# Side-chain replacements in a minibinder against a bacterial histidine kinase

The target is a bacterial histidine kinase, or possibly one domain of it.

Target sequence: MSRTVMIVDDSLFMRKILRGILVENGYIVAAEAGSGIEAMRNLHTYHPDIILLDIILPDSNGLDLLESIIKACPTSHVVVCSSIGQQMVMQKSLDLGAKAFIQKPFTPEKVAEVLHNLED

Starting binder sequence: MSEKEREIEELEARLRRIEEEGNRLLEKGYQEFLAIRAASSGSEDERDAKAFSAAKRFAEENGETAMRFLILYASYLEVVRRIEELERELQ

Predicted complex (target, then binder):
């Protein structure tokens, strides 16, 4: 059974790269969002299995958005995918309930590995 | 700062430039589509003529856009793999 993914990242280039990686690895990209507002608006429509979240977004505090997403969709696995590399930010993301953290830049293999490890 | 760390910084700067180029490529196509769609209002005859012109222009630009995107993506991945290699060598 294919898992569904929502991609949240303000970069069209990054979303197109991530979509390609996900489709090649058997995931369904159910939604994309370029902002925190768009992500929250679409969240109830899709109930994605996985949310790939960049915490650097033009309209939101990314850690506050992460917390809001987890509260709104507690059955979804949130994976943070961001260029922020500070250990404190990565640890805070996990403490708030993110299942994993992928630091940009990433390879397709890293993304696939992280998502594979989410399988129950 | 070591030579490998300096090289990683230069490669990261190159990734940012590739991403910026990719975003300009994709956004330009999207903005052109939105402009054509907005201009498609009006009488039925005007909408038909604009829809035909929009479809033709969109098809022509999407082929070039796809090729340019693939080139940018290949370059992006090459740089990412080089950064990964250098980071392993620093361990």
């Amino acid at each position: 059974m294919s898992r569904t993914v929502m991609i949240v990242d303000d970069s069209l280039f990054m979303r197109k790269i991530l979509r390609g990686i996900l489709v090649e690895n058997g995931y369904i990209v159910a939604a994309e969002a370029g902002s925190g507002i768009e992500a929250m608006r679409n969240l109830h429509t899709y109930h994605p299995d996985i949310i790939l979240l960049d915490i650097i977004l033009p309209d939101s505090n990314g850690l506050d958005l992460l917390e809001s997403i987890i509260k709104a969709c507690p059955t979804s696995h949130v994976v943070v995918c961001s260029s922020i590399g500070q250990q404190m930010v990565m640890q805070k993301s996990l403490d708030l309930g993110a299942k994993a953290f992928i630091q940009k830049p990433f390879t397709p293999e890293k993304v696939a590995e992280v998502l594979h490890n989410l399988e129950d | 700062m070591s030579e490998k760390e300096r090289e990683i910084e230069e490669l990261e700067a190159r990734l940012r430039r590739i991403e910026e180029e990719g975003n300009r490529l994709l956004e330009k196509g999207y903005q052109e589509f939105l402009a054509i769609r907005a201009a498609s209002s009006g009488s039925e005859d005007e909408r038909d003529a604009k829809a035909f012109s929009a479809a033709k222009r969109f098809a022509e630009e999407n082929g070039e856009t796809a090729m340019r995107f693939l080139i940018l993506y290949a370059s992006y991945l090459e740089v990412v793999r080089r950064i990964e290699e250098l980071e392993r060598e620093l361990q």

All structures and outcomes here are computed predictions, and none has been measured experimentally.

## 1. Val80 to Ala

The first trial changes Val80 to Ala in the binder's third helix, where valine rests against the target's Pro105, Phe106 and Thr107. The variant ranks lower, so the starting design remains the baseline, the best design so far.

Alanine only grazes these residues, and binder Leu26 loses contact with target Lys16. Despite new contacts from binder Tyr76 and Ile83, a methyl group is probably too small to cover this loop.

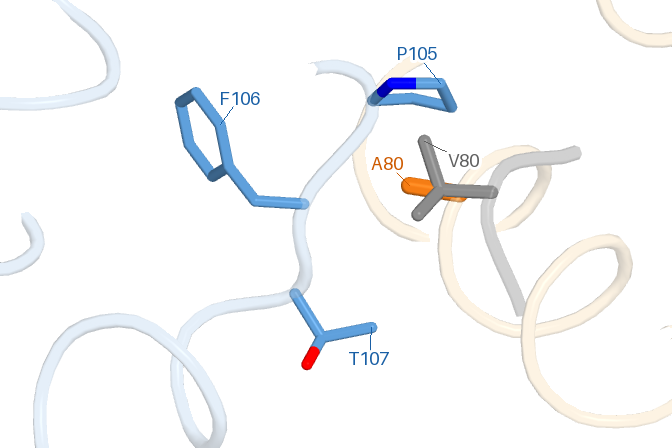
Val80 to Ala beside target Pro105, Phe106 and Thr107, with the old side chain gray, the new one orange and target residues blue. Dashes in these pictures mark polar contacts in a single prediction; the description keeps to bonds found in a majority of the models.

## 2. Glu19 to Ile

Binder Glu19, in helix 1, hydrogen-bonds to target Ser11 and lies against Phe13 and Met14. Replacing it with Ile is predicted to be advantageous, and the variant becomes the baseline.

Isoleucine gives up the hydrogen bond but keeps the nonpolar contacts, while binder Tyr76 now meets target Met14 and hydrogen-bonds to the Phe106 backbone. This greasy patch likely prefers a hydrocarbon to a carboxylate, which is costly to remove from water.

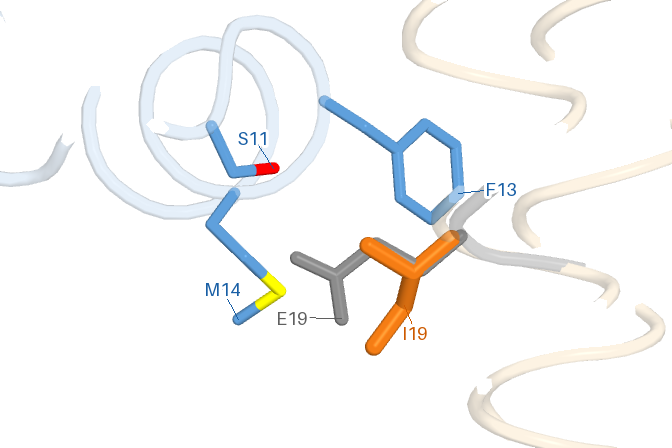
Glu19 to Ile, with target Ser11, Phe13 and Met14.

## 3. Ile18 to Glu, Ile19 to Tyr, Leu26 to Phe and Leu77 to Met

In binder helix 1, Ile18, Ile19 and Leu26 all touch target Phe13, with Ile19 also reaching Met14 and Leu26 reaching Leu12 and Lys16. Binder Leu77, in helix 3, meets target Pro108. Together the replacements rank far lower and are discarded.

The binder can no longer be placed reliably. A charge and larger rings may disrupt the fit around Phe13, but no single replacement can be blamed.

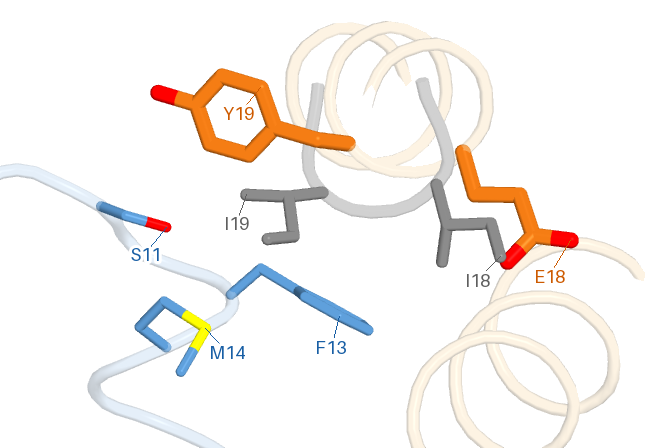
Ile19 to Tyr and Ile18 to Glu, overlaid on the earlier pose beside target Ser11, Phe13 and Met14.

## 4. Tyr73 to Lys

Tyr73 to Lys replaces a ring in binder helix 3 that leans on target Ile17. The change is predicted to be severely damaging, and the baseline stands.

Lysine loses Ile17 and only brushes target Phe13. A flexible, charged chain seems a poor substitute for an aromatic face on this nonpolar surface.

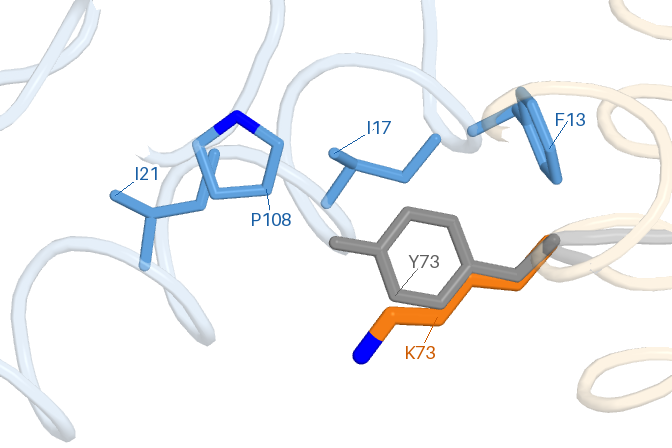
Tyr73 to Lys among target Phe13, Ile17, Ile21 and Pro108.

## 5. Tyr30 to His and Tyr76 to Trp

Binder Tyr30, in helix 1, has no stable target contact. Tyr76, in helix 3, touches target Phe13, Met14 and Ile17 and hydrogen-bonds to the Phe106 backbone. With both replaced, the design ranks higher and is carried forward.

His30 makes no lasting contact either. Trp76 loses Met14 and the hydrogen bond but spans target Phe13, Ile17, Phe106 and Pro108. Nearby, binder Val80 trades target Pro105 for Thr107, binder Ile83 takes up Pro105, and binder Glu84 hydrogen-bonds to Thr107. The larger ring plausibly fills the space between the target's helix and loop better, although its effect is not isolated.

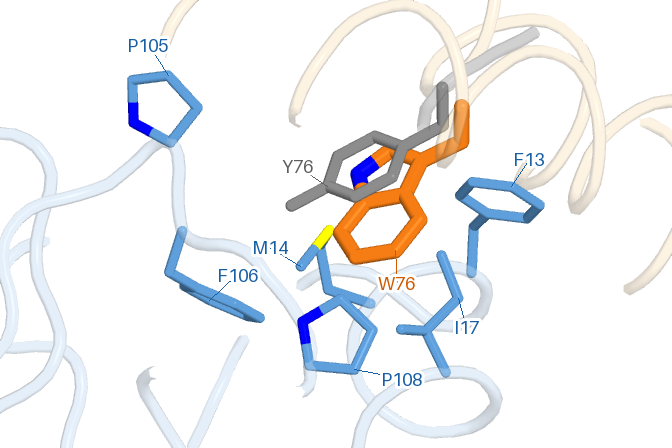
Tyr76 to Trp, with target Phe13, Met14, Ile17, Pro105, Phe106 and Pro108.

## 6. Glu84 to Asn

Glu84 to Asn shortens the side chain in binder helix 3 that touches and hydrogen-bonds to target Thr107. The ranking is essentially unchanged, and Glu84 stays.

Asparagine keeps the contact without the hydrogen bond, suggesting that this bond contributes little.

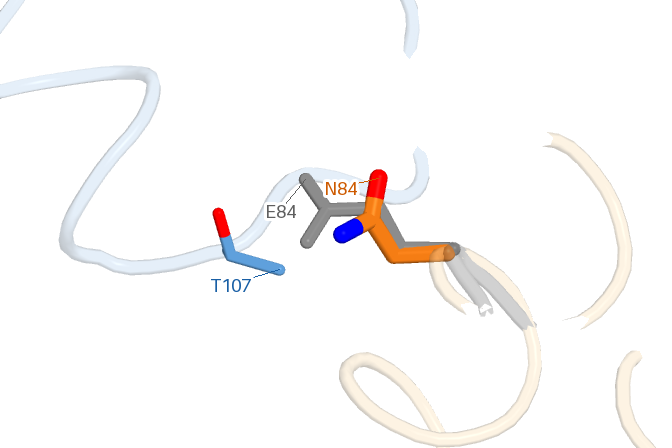
Glu84 to Asn next to target Thr107.

## 7. Glu20 to Ala and Tyr73 to Phe

Binder Glu20, in helix 1, lacks a consistent target partner, whereas Tyr73, in helix 3, sits against target Ile17. The double replacement ranks far lower, and neither change is kept.

No dependable binding arrangement emerges. The earlier contacts do not explain this, since phenylalanine preserves the ring, and the trial cannot separate the two replacements.

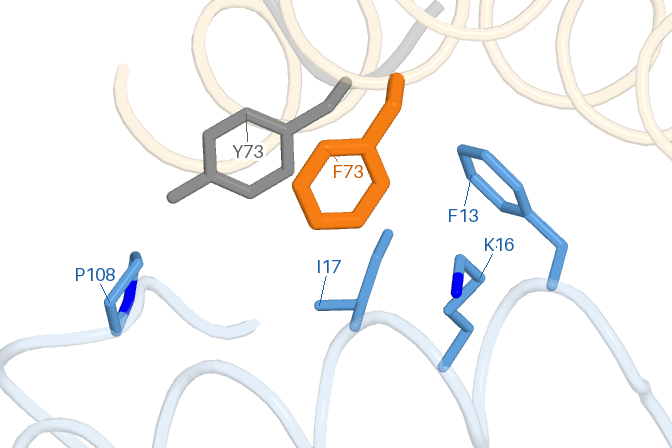
Tyr73 to Phe, superimposed on the earlier pose with target Phe13, Lys16, Ile17 and Pro108.

## 8. Leu72 to Val

Leu72 to Val alters a residue of binder helix 3 that contacts target Phe13. This is predicted to be damaging, so leucine is retained.

Valine still reaches Phe13, but binder Ile18 loses that residue and binder Leu26 loses target Lys16. The shorter, β-branched side chain may unsettle the surrounding hydrophobic cluster.

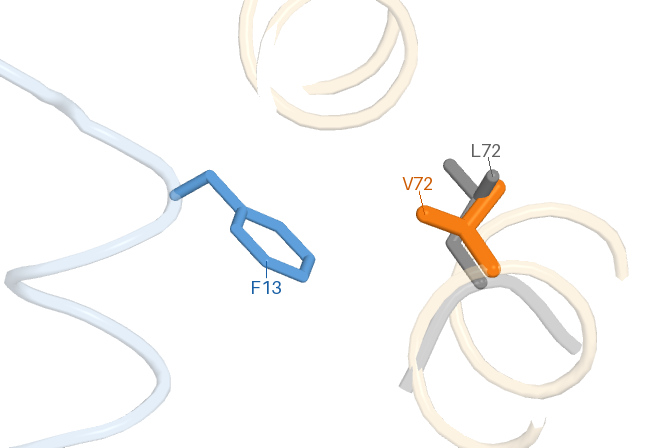
Leu72 to Val beside target Phe13.

## 9. Asp45 to Arg

Asp45 to Arg reverses a charge in binder helix 2, at a position with no persistent target contact. The variant ranks higher and becomes the baseline.

Arginine lies along target Thr45 and Tyr46 and hydrogen-bonds to the Thr45 backbone. Binder Asp48 gains a hydrogen bond to Tyr46, and binder His30 now touches target Leu12. The long side chain apparently extends the interface to another target helix.

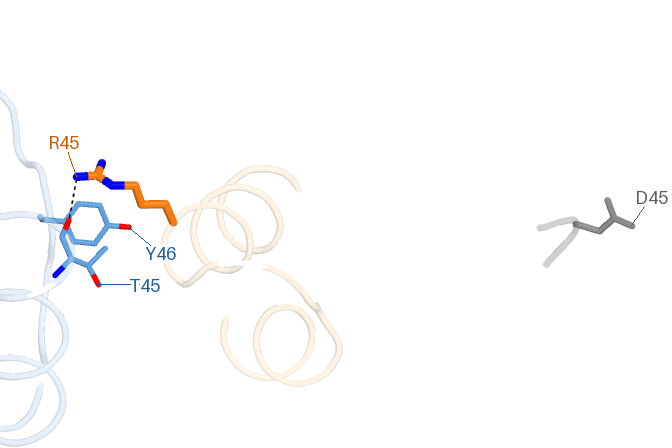
Asp45 to Arg near target Thr45 and Tyr46, with the old binder overlaid on the new pose.

## 10. Glu44 to Gln, Tyr73 to Phe, Arg81 to Lys and Glu87 to Arg

Binder Glu44, in helix 2, skims target Arg41, Thr45 and Tyr46. In binder helix 3, Tyr73 touches target Ile17, Arg81 forms a salt bridge with target Glu109, and Glu87 has no regular partner. The combination is predicted to be advantageous, and all four replacements enter the baseline.

Gln44 settles against target Arg41 and Thr45 and hydrogen-bonds to Asn42 and Thr45. Phe73 keeps Ile17, Lys81 loses the salt bridge, and Arg87 only brushes target Gln103, Lys104 and Pro105. Binder Arg37 gains a salt bridge with target Glu38, and binder Val80 regains Pro105. The glutamine amide, which both donates and accepts hydrogen bonds, may help, but the credit belongs to the set.

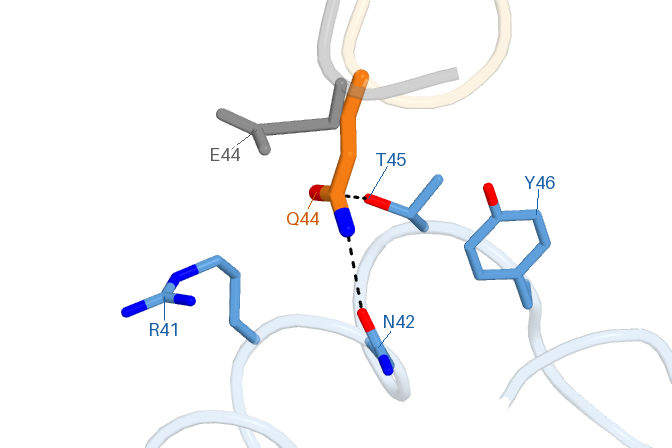
Glu44 to Gln, with target Arg41, Asn42, Thr45 and Tyr46.

## 11. Val80 to Thr

Val80 to Thr introduces a hydroxyl where binder helix 3 meets target Pro105, Phe106 and Thr107. It is predicted to be tolerated without benefit, leaving the baseline as it is.

Threonine has nearly the shape of valine and preserves its contacts. Taken with the alanine result, this suggests that bulk matters more here than strict hydrophobicity.

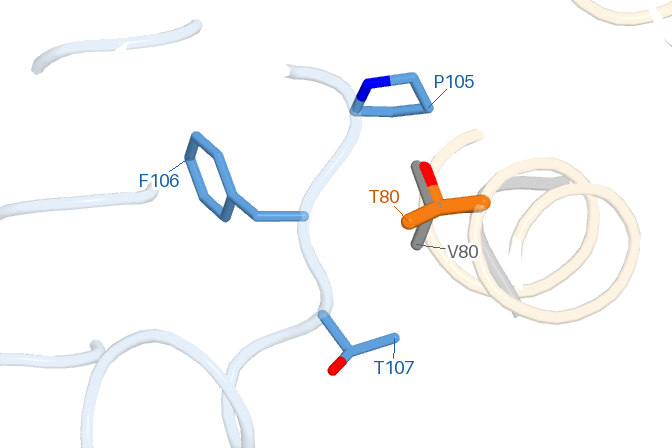
Val80 to Thr against target Pro105, Phe106 and Thr107.

## 12. Glu27 to Ala and Ala66 to Glu

Binder Glu27, in helix 1, has only marginal contact with target Leu12, and Ala66, in helix 3, has no settled target contact. The variant ranks level with the baseline and is not adopted.

Ala27 remains at the fringe of Leu12, while Glu66 forms a salt bridge with target Lys16. Competition from water may leave that ion pair worth little, or the two replacements may offset each other.

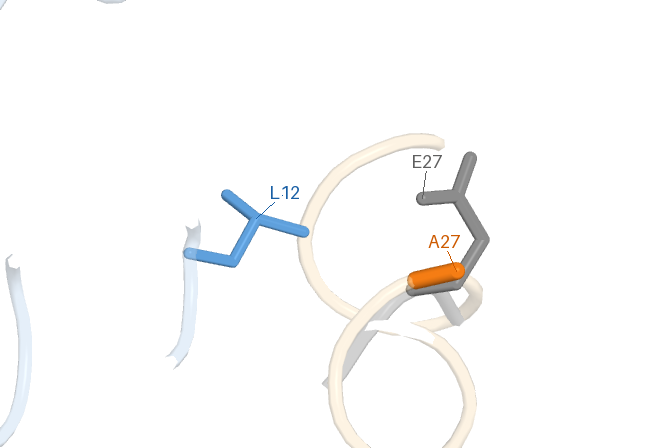
Glu27 to Ala near target Leu12.

## 13. Asn23 to Asp and Glu27 to Ala

In binder helix 1, Asn23 hydrogen-bonds to target Ser11 and the backbone of Leu12 and Phe13, while Glu27 grazes Leu12. Replacing both makes no appreciable difference to the ranking, and the baseline is kept.

Aspartate reproduces the hydrogen bonds, and Ala27 stays peripheral. Either Asn or Asp can probably accept bonds from the free backbone NH groups at the start of this target helix.

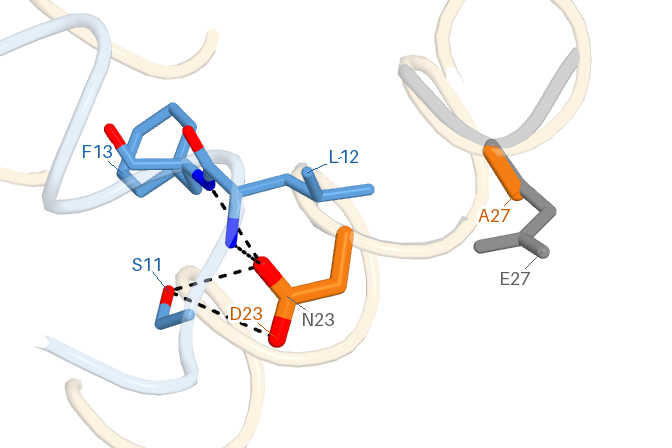
Asn23 to Asp and Glu27 to Ala, with target Ser11, Leu12 and Phe13.

## 14. Glu12 to Leu and Phe73 to Tyr

Binder Glu12, in helix 1, makes no sustained target contact, and Phe73, in helix 3, rests on target Ile17. The pair of replacements is predicted to be neutral and is not carried forward.

The binder's new Leu12 reaches target Pro105, and Tyr73 holds Ile17. Either ring seems to serve, which hints that the drop in trial 7 involves Glu20 to Ala, alone or in combination.

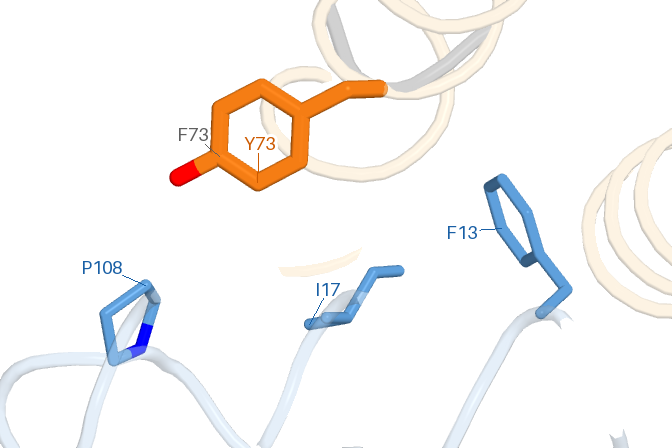
Phe73 to Tyr beside target Phe13, Ile17 and Pro108.

## 15. Arg14 to Phe

Arg14 to Phe places an aromatic ring in binder helix 1, at a site that does not consistently touch the target. The variant ranks far lower, so arginine stays.

The modelled binder has no trustworthy placement, and interface contacts offer no explanation. Arginine may instead support the binder's own fold.

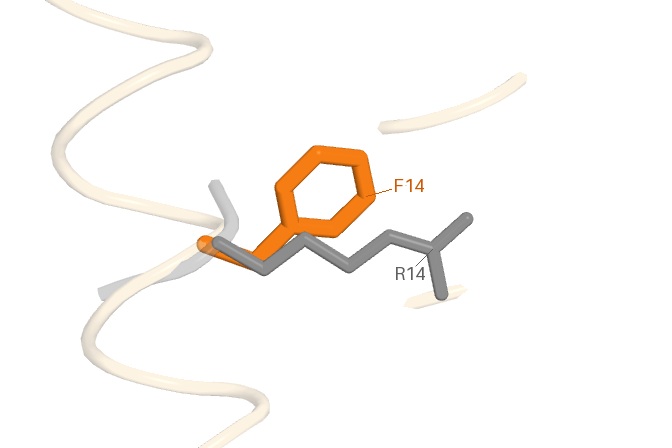
Arg14 to Phe, overlaid on the earlier pose, with no target residue near enough to draw.

## 16. Phe73 to Tyr and Val80 to Thr

In binder helix 3, Phe73 contacts target Ile17, and Val80 contacts target Pro105, Phe106 and Thr107. Replacing both leaves the ranking about the same, and the baseline is unchanged.

Both new residues keep those contacts, although binder Glu84 no longer rests against Thr107. Preserving shape appears sufficient even with the two hydroxyls added together.

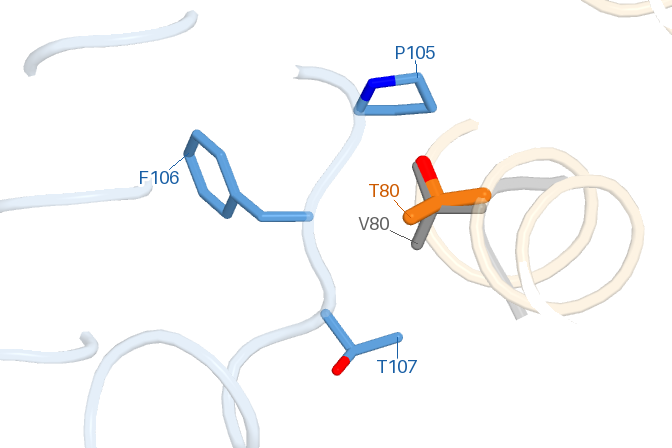
Val80 to Thr, with target Pro105, Phe106 and Thr107.

## The resulting design and the target's preferences

The best design is the baseline from trial 10, which ranks far higher than the start and has a confidently predicted interface. It carries Glu19 to Ile, Tyr30 to His, Glu44 to Gln, Asp45 to Arg, Tyr73 to Phe, Tyr76 to Trp, Arg81 to Lys and Glu87 to Arg.

Final binder sequence: MSEKEREIEELEARLRRIIEEGNRLLEKGHQEFLAIRAASSGSQRERDAKAFSAAKRFAEENGETAMRFLILFASWLEVVKRIEELRRELQ

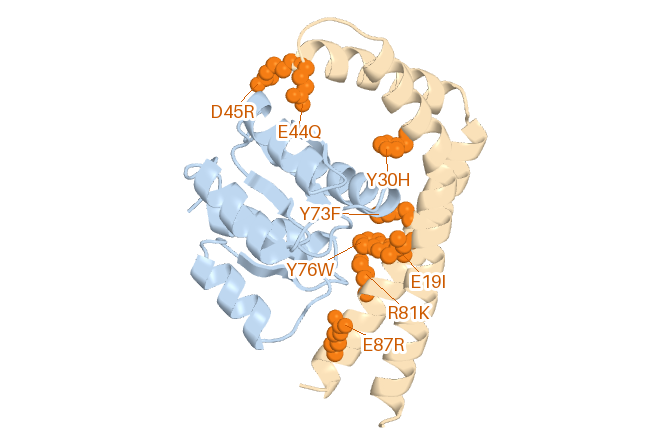
The final complex, with the target pale blue, the binder pale orange and side chains that differ from the start as orange spheres.

The predictions favor a close hydrophobic fit around target Phe13 and Ile17, built from binder Ile18, Ile19, Leu26, Phe69, Leu72, Phe or Tyr at 73, and Trp76. Binder Leu15, Leu77, Ile83 and a valine-sized residue at 80 continue this surface over the target stretch from Pro105 to Pro108.

Among polar groups, they favor Asn or Asp at binder position 23, facing target Ser11 and the adjoining backbone. They also favor a long hydrogen-bond donor, Arg, at binder position 45, probably aided by Gln44, to engage the target helix bearing Thr45 and Tyr46. Individual peripheral salt bridges and hydrogen bonds appear less important.

The predictions disfavor shrinking binder positions 72 or 80, putting lysine at 73, and combining added charge with added bulk around target Phe13. Binder Arg14, and possibly Glu20, are also best preserved, even though neither has a stable contact with the target.